The site on cystatin-B-like isoform X1 from Megalobrama amblycephala poses a mixed chemical problem: hydrophobic side chains lie along its strands, with lysines and acidic residues close by. A binder, here a nanobody, has to cover the greasy surface while accommodating the charges around it.

Target sequence: MIWICFIIKVSLVGAFNTDRLPDNTVYFIQDLITSTMNTECGVGAWTTEKVVTPEEKKICHEVKSDIEKMVGANLKAYIPLSFRIQIVAGTKHLVKVYVGVNKCVHAMIYQALPCNGEKLTVTGVQHPKTASEPLIPFGH

Starting nanobody: QVQLQESGGGLVQAGGSLRLSCAASGNIDDDDDMGWYRQAPGKEREFVAAIYEGDITLYADSVKGRFTISRDNAKNTVYLQMNSLKPEDTAVYYCASGSDGYWGQGTQVTVSS

Co-folded model of the target and the binder:
């Protein structure tokens, strides 16, 4: 749990008596803080961009009509290319979809937790994009 | 299922070139996207390049302009042409299908400075 790691870090710092800390104790505290900070940047981080999997293709096709509504057009070409995910209370999917004529759409899709039926919601769309433009997280 | 065999790796000096091949066998789904990944020692596997239906291609930023992915449908083979190689390109290169895919052992590419 992220909160547990944060609480432990604050408690360790607060509980130390600094009057007579040996030099190696200072290094240990600094190493612990640095290691915790470096490791904690991973929770809720976006993955690197990956080639679509069958699961990501399925998600992209399930929300096609929602994406079309936000683009304001019917998409005759619709080829999912790549994605990034972020684990939150659910999962955010940032997807790149080729829509023809050398154009892509970047779409943000929220997938609810299994206890909420894993409902998919398109929360944002950027268009037009090219295939070489990187997937950069956007919106709230 | 699709079975994939990588080849073409080797040792090359920085600035050199290599061409990797990925021969596919078995039943290939029309929607199968093909890609190359690489894994350096102590690092996570990372995306390199992919080719999709209609010969649409995608590249990682680190290889754009240096690597080219292509497909020969007559041979069921996907190629990765790697030019202007850098020591940072040293890794085991794996061919992958988006559908699923275990691919043999990969092919080692080593770029010396």
């Amino acid at each position: 749990m992220i909160w547990i790691c944060f609480i432990i870090k604050v408690s360790l710092v607060g509980a130390f008596n600094t009057d007579r800390l040996p030099d190696n104790t200072v290094y240990f505290i600094q190493d612990l803080i640095t290691s915790t900070m470096n490791t904690e940047c991973g929770v809720g981080a976006w993955t690197t961009e990956k080639v679509v999997t069958p699961e990501e293709k399925k998600i992209c096709h399930e929300v096609k009509s929602d994406i079309e509504k936000m683009v304001g057009a019917n998409l005759k070409a619709y080829i999912p290319l790549s994605f990034r995910i972020q684990i939150v209370a659910g999962t955010k999917h940032l997807v790149k979809v080729y829509v023809g004529v050398n154009k892509c759409v970047h779409a943000m899709i929220y997938q609810a937790l299994p206890c909420n039926g894993e409902k998919l919601t398109v929360t944002g769309v950027q268009h037009p994009k090219t295939a070489s433009e990187p997937l950069i997280p956007f919106g709230h | 299922q699709v079975q994939l065999q990588e080849s073409g790796g080797g040792l090359v000096q920085a600035g050199g070139s290599l061409r990797l091949s990925c021969a596919a066998s078995g039943n290939i789904d029309d929607d199968d996207d093909m890609g190359w990944y690489r894994q350096a020692p102590g690092k996570e596997r990372e995306f390199v390049a992919a080719i999709y239906e209609g010969d649409i291609t995608l590249y990682a930023d680190s290889v754009k302009g240096r690597f080219t992915i292509s497909r020969d449908n007559a041979k069921n083979t996907v190629y990765l042409q790697m030019n202007s190689l850098k020591p940072e390109d040293t890794a085991v290169y794996y061919c992958a299908s988006g559908s699923d895919g275990y691919w043999g052992q990969g092919t080692q590419v080593t770029v010396s400075s």

All structures and outcomes here are computed predictions, and none is a laboratory measurement. Numbering runs sequentially along each chain, not by an antibody scheme.

At the start, the binder's Tyr37, Phe47 and Tyr52 gather around target Val51. Binder Tyr52 also lies against target Leu81 and hydrogen-bonds to its backbone, while binder Ile56 covers target Leu81 and Tyr98. Target Lys57 engages binder Asp33 and the backbone of binder Asp31.

The first variant changes Asp33 to Ser in CDR1, Tyr52 to Phe and Leu58 to Phe in CDR2, and Gly98 to Asp in CDR3, and it ranks far lower than the start. The nanobody cannot be placed reliably. The substitutions remove the groups that form a salt bridge with target Lys57 and a hydrogen bond with target Leu81, but their effects cannot be separated.

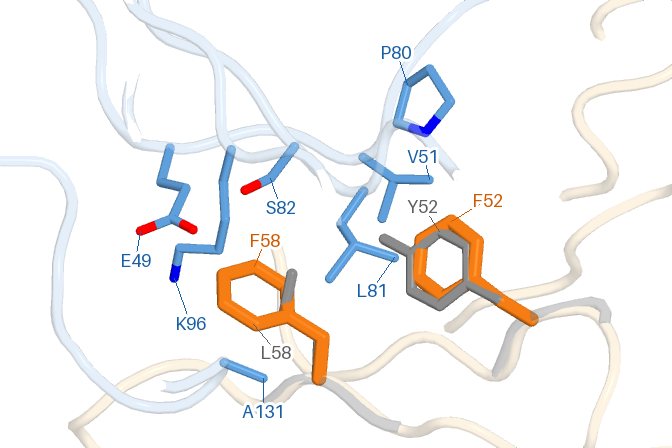
Tyr52 to Phe and Leu58 to Phe are laid onto the earlier pose, with old side chains gray, new ones orange, and target residues including Val51, Leu81 and Lys96 blue. Dashes in these pictures mark polar contacts in a single prediction; the text goes by what most predictions agree on, which may be fewer bonds.

With Ala50 to Val and Leu58 to Tyr in CDR2, plus Gly98 to Leu and Ser99 to Arg in CDR3, the modelled interface deteriorates sharply. The original residues only graze the target, Ala50 at Val51 and the CDR3 pair around Pro54. Every replacement is larger, so crowding is plausible, though no dependable pose emerges to confirm it.

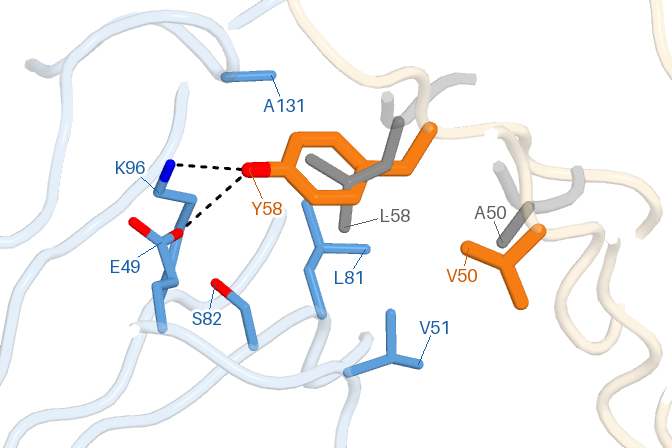
Leu58 to Tyr and Ala50 to Val appear with target Glu49, Val51, Leu81 and Lys96.

Changing Gly35 to Ser in CDR1 is predicted to be beneficial. The glycine has no lasting contact, whereas the serine brushes target Val51. So light a touch explains little, and serine may instead help by restricting the backbone. The substitution is carried forward.

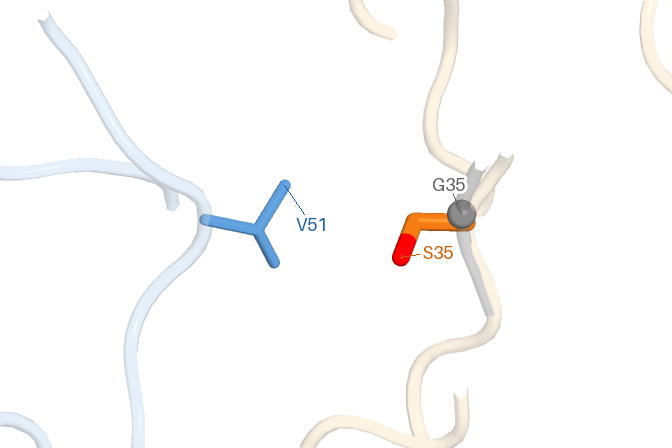
Gly35 to Ser is shown beside target Val51.

Tyr52 to Phe, now made alone, ranks far below the best design so far. The tyrosine rests on target Val51 and Leu81 and hydrogen-bonds to the Leu81 backbone; with phenylalanine, the pose becomes uncertain. Since only the hydroxyl is removed, that bond probably helps fix the nanobody's position on the strand.

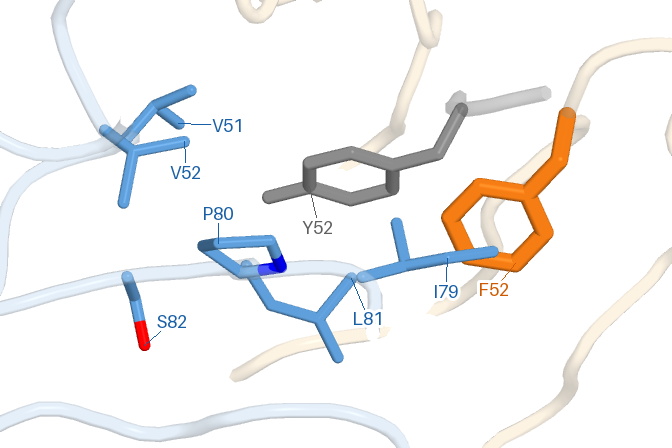
Tyr52 to Phe is drawn with target Val51, Ile79, Pro80 and Leu81.

The next variant combines Asp33 to Asn, Leu58 to Ile, Gly98 to Ser and Ser99 to Arg, and is predicted to be strongly deleterious. The pose shifts, and the salt bridge from binder position 33 to target Lys57 gives way to glancing contacts. Ile58 and Ser98 only skim the target, and Arg99 finds no consistent partner. Removing an acid and adding a base near a target lysine is a likely cost.

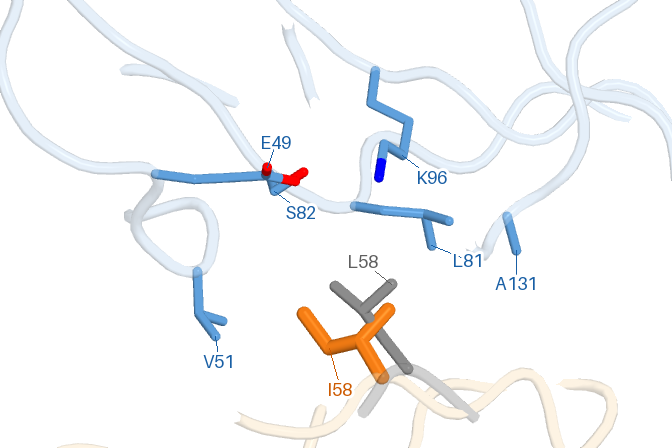
Leu58 to Ile is shown among target Glu49, Leu81, Ser82 and Lys96.

Ala50 to Phe, Tyr52 to Asp and Leu58 to Asn, together with Asp100 to Leu in CDR3, rank far lower. No convincing placement is found. Losing the tyrosine's contacts with target Val51 and Leu81 could suffice, and a phenyl ring may not fit where binder Ala50 approaches Val51. No single substitution can be judged from this result.

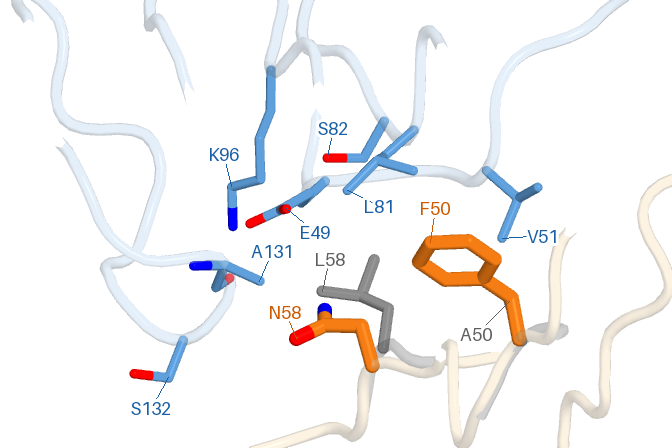
Leu58 to Asn and Ala50 to Phe are overlaid on the earlier pose with target Glu49, Val51, Ser82 and Lys96.

On changing Ile56 to Tyr in CDR2, the modelled interface deteriorates severely. The isoleucine sits against target Tyr98, while the variant has no settled pose. This spot seems to suit a compact aliphatic group better than a long ring with a polar tip.

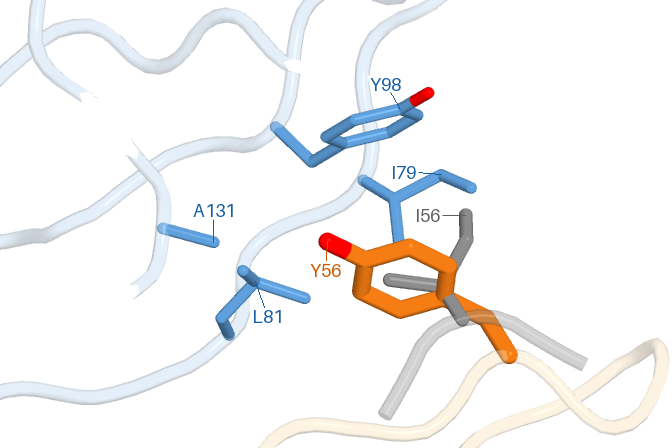
Ile56 to Tyr appears with target Ile79, Leu81, Tyr98 and Ala131.

A variant carrying Ser35 to Arg, Ala50 to Val, Leu58 to Phe and Ser99 to Asn ranks lower. Its shifted pose does gain contacts: binder Arg35 and Val50 press on target Val51, Arg35 hydrogen-bonds to the backbone of target Val52, and binder Asn99 bonds to target Lys57. However, Arg35 brings positive charge close to that lysine, and binder Tyr37 loses a hydrogen bond to the Val51 backbone. These costs may outweigh the gains.

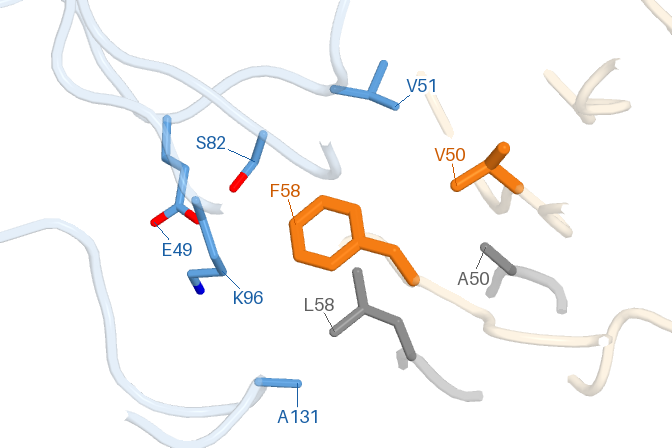
Leu58 to Phe and Ala50 to Val are drawn with target Glu49, Val51 and Ser82.

Asp31 to Trp in CDR1, Tyr52 to Glu and Glu53 to Tyr in CDR2, and Gly98 to Val are together predicted to be highly deleterious. Binder Asp31 has no persistent contact to lose at this stage, but Glu53 lies against target Ile79, and Tyr52 against target Val51 and Leu81. The new pose is unreliable, plausibly because a carboxylate replaces the ring on that hydrophobic patch.

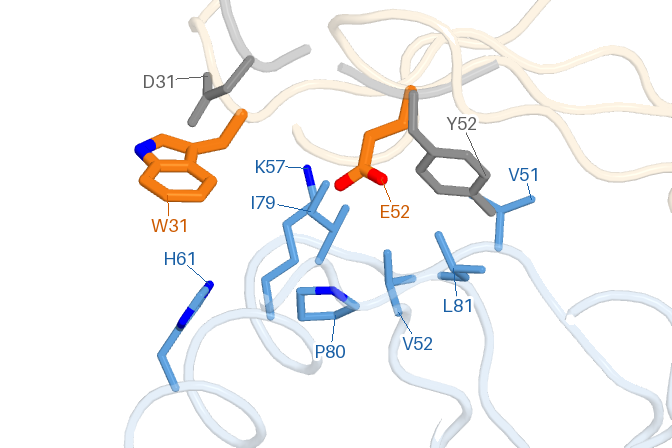
Tyr52 to Glu and Asp31 to Trp are laid onto the earlier pose with target Val51, Lys57, His61 and Leu81.

Tyr52 to Thr on its own ranks far lower, with no trustworthy placement. Threonine keeps a hydroxyl but is probably too short to reach the backbone of target Leu81 while covering Val51. Read alongside the phenylalanine result, this suggests that both ring and hydroxyl matter.

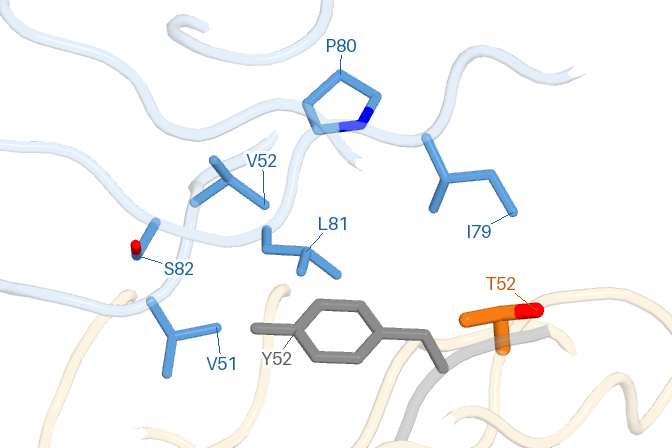
Tyr52 to Thr is shown with target Val51, Ile79, Pro80 and Leu81.

With Gly98 to Lys, the modelled interface improves. The glycine lightly touches target Val52, Thr53 and Pro54, and the lysine grazes only Pro54. The benefit therefore looks indirect, as binder Ile56 settles against target Leu81 and binder Ser99 against target Thr53. Lys98 joins Ser35 in the best design so far.

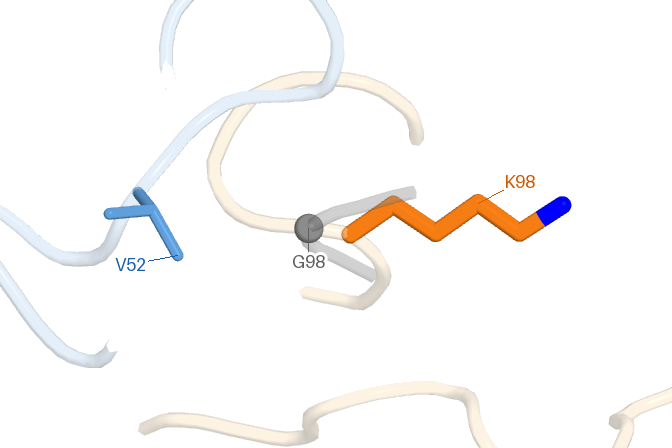
Gly98 to Lys is drawn with target Val52.

Four CDR2 substitutions, Tyr52 to Met, Glu53 to His, Ile56 to Tyr and Leu58 to Tyr, rank far lower. They replace the residues covering target Ile79, Leu81 and Tyr98, and leave the pose undetermined. The result agrees with the single substitutions at binder positions 52 and 56.

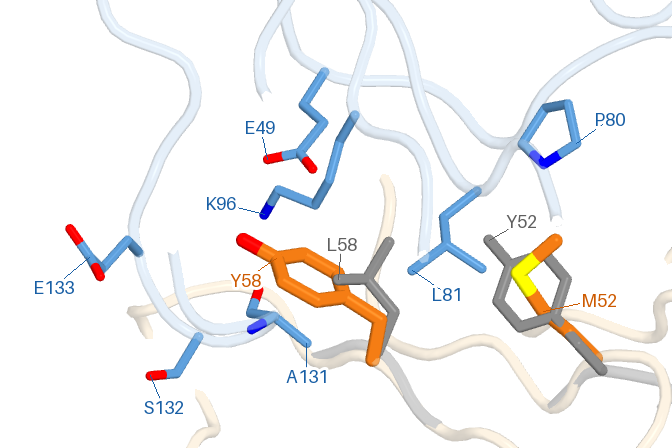
Tyr52 to Met and Leu58 to Tyr are superposed on the earlier pose with target Glu49, Leu81, Lys96 and Ala131.

Leu58 to Asn, with Lys98 to Gly, Ser99 to Asp and Tyr102 to Gln in CDR3, ranks higher than the best design so far. Where leucine only skims a largely polar patch, Asn58 hydrogen-bonds to target Glu49, Ser82 and Lys96, as suits an amide that can both donate and accept. Asp99 trades the serine's packing against target Val51 and Thr53 for a salt bridge with Lys57. Gly98 still brushes target Pro54, and neither residue at binder position 102 holds a contact.

Elsewhere, binder Phe47 gains contact with target Glu49, and binder Tyr52 comes off Val51. The new polar bonds are the likeliest source of the gain, although no variant isolates them. All four substitutions are kept.

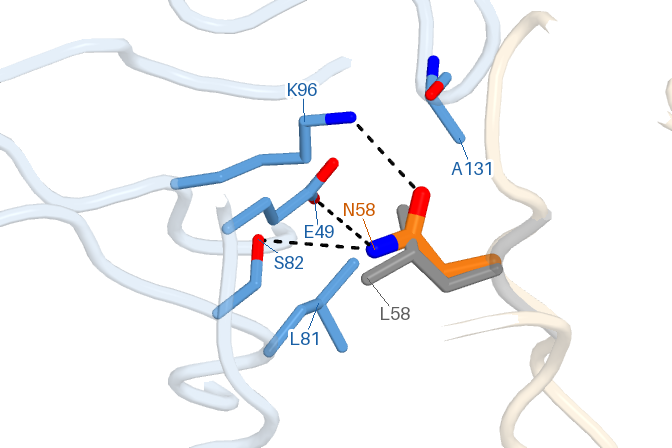
Leu58 to Asn is shown with target Glu49, Ser82 and Lys96, the old binder laid onto the new pose.

Gly101 to Asn in CDR3 is predicted to be neutral. The glycine's faint contacts with target Pro22, Asp23 and Asn24 disappear without replacement, which suggests that they contribute little. Glycine stays.

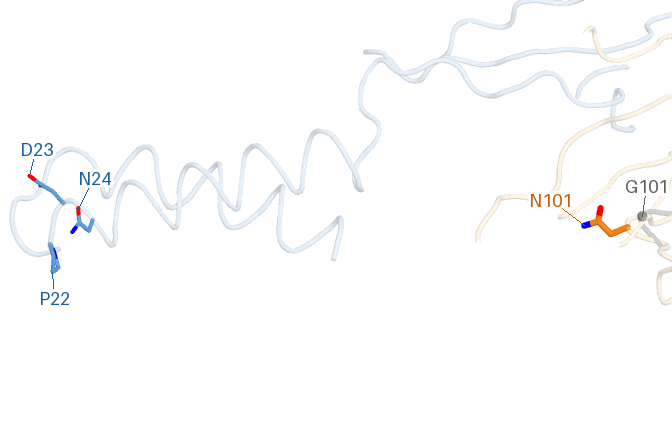
Gly101 to Asn appears with target Pro22, Asp23 and Asn24.

When Glu53 to Ala accompanies Ser97 to Gly, Gly98 to Arg and Gly101 to Tyr in CDR3, the modelled interface deteriorates greatly. Alanine removes most of the side chain lying on target Ile79, and the other changes alter bulk and flexibility near target Asn24 and Pro54. Without a credible pose, the cause remains open.

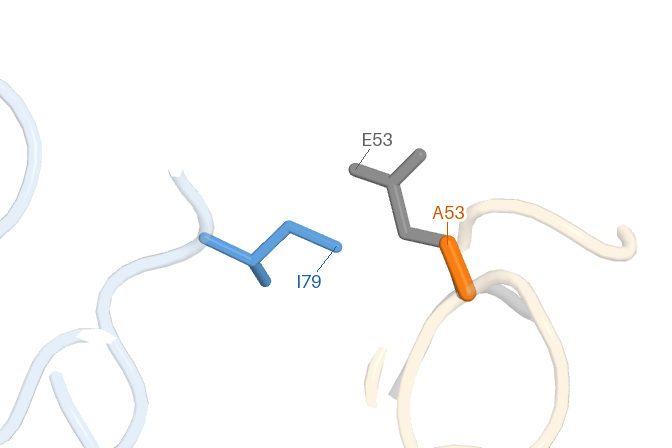
Glu53 to Ala is drawn beside target Ile79.

The best design overall carries Gly35 to Ser, Leu58 to Asn, Ser99 to Asp and Tyr102 to Gln. It ranks far higher than the start, and its interface is predicted with confidence.

Final sequence: QVQLQESGGGLVQAGGSLRLSCAASGNIDDDDDMSWYRQAPGKEREFVAAIYEGDITNYADSVKGRFTISRDNAKNTVYLQMNSLKPEDTAVYYCASGDDGQWGQGTQVTVSS

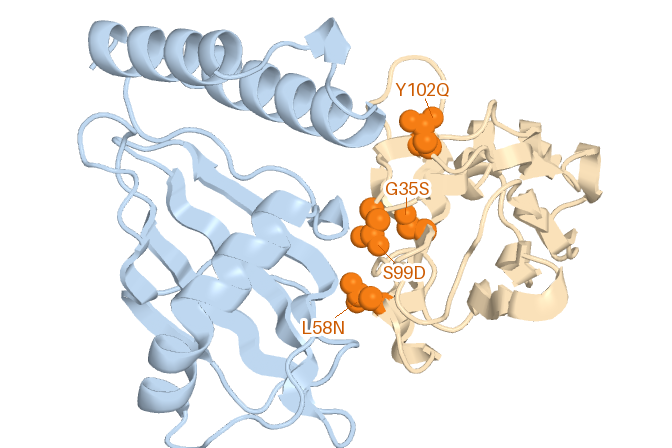
The whole final complex shows the target in pale blue and the binder in pale orange, with side chains that differ from the start as orange spheres.

The predictions favor a binder that keeps Tyr52 to cover target Leu81 and bond to its backbone, with a compact hydrophobe such as Ile56 against target Leu81 and Tyr98. Framework residues, never varied here, supply further packing: Tyr37 and Phe47 on target Val51, Arg45 on target Tyr27, and Trp103 on target Asp23 and Asn24. Serine is preferred to glycine at binder position 35.

Around this core, the favored design matches polar partners, with an amide at position 58 for target Glu49, Ser82 and Lys96, and acids at positions 33 and 99 for target Lys57, though these preferences rest on combined substitutions. The clearest things to avoid are replacing Tyr52 and putting tyrosine at position 56. Arginine near target Lys57 and larger residues at binder position 50 are also suspect, but were tried only alongside other changes.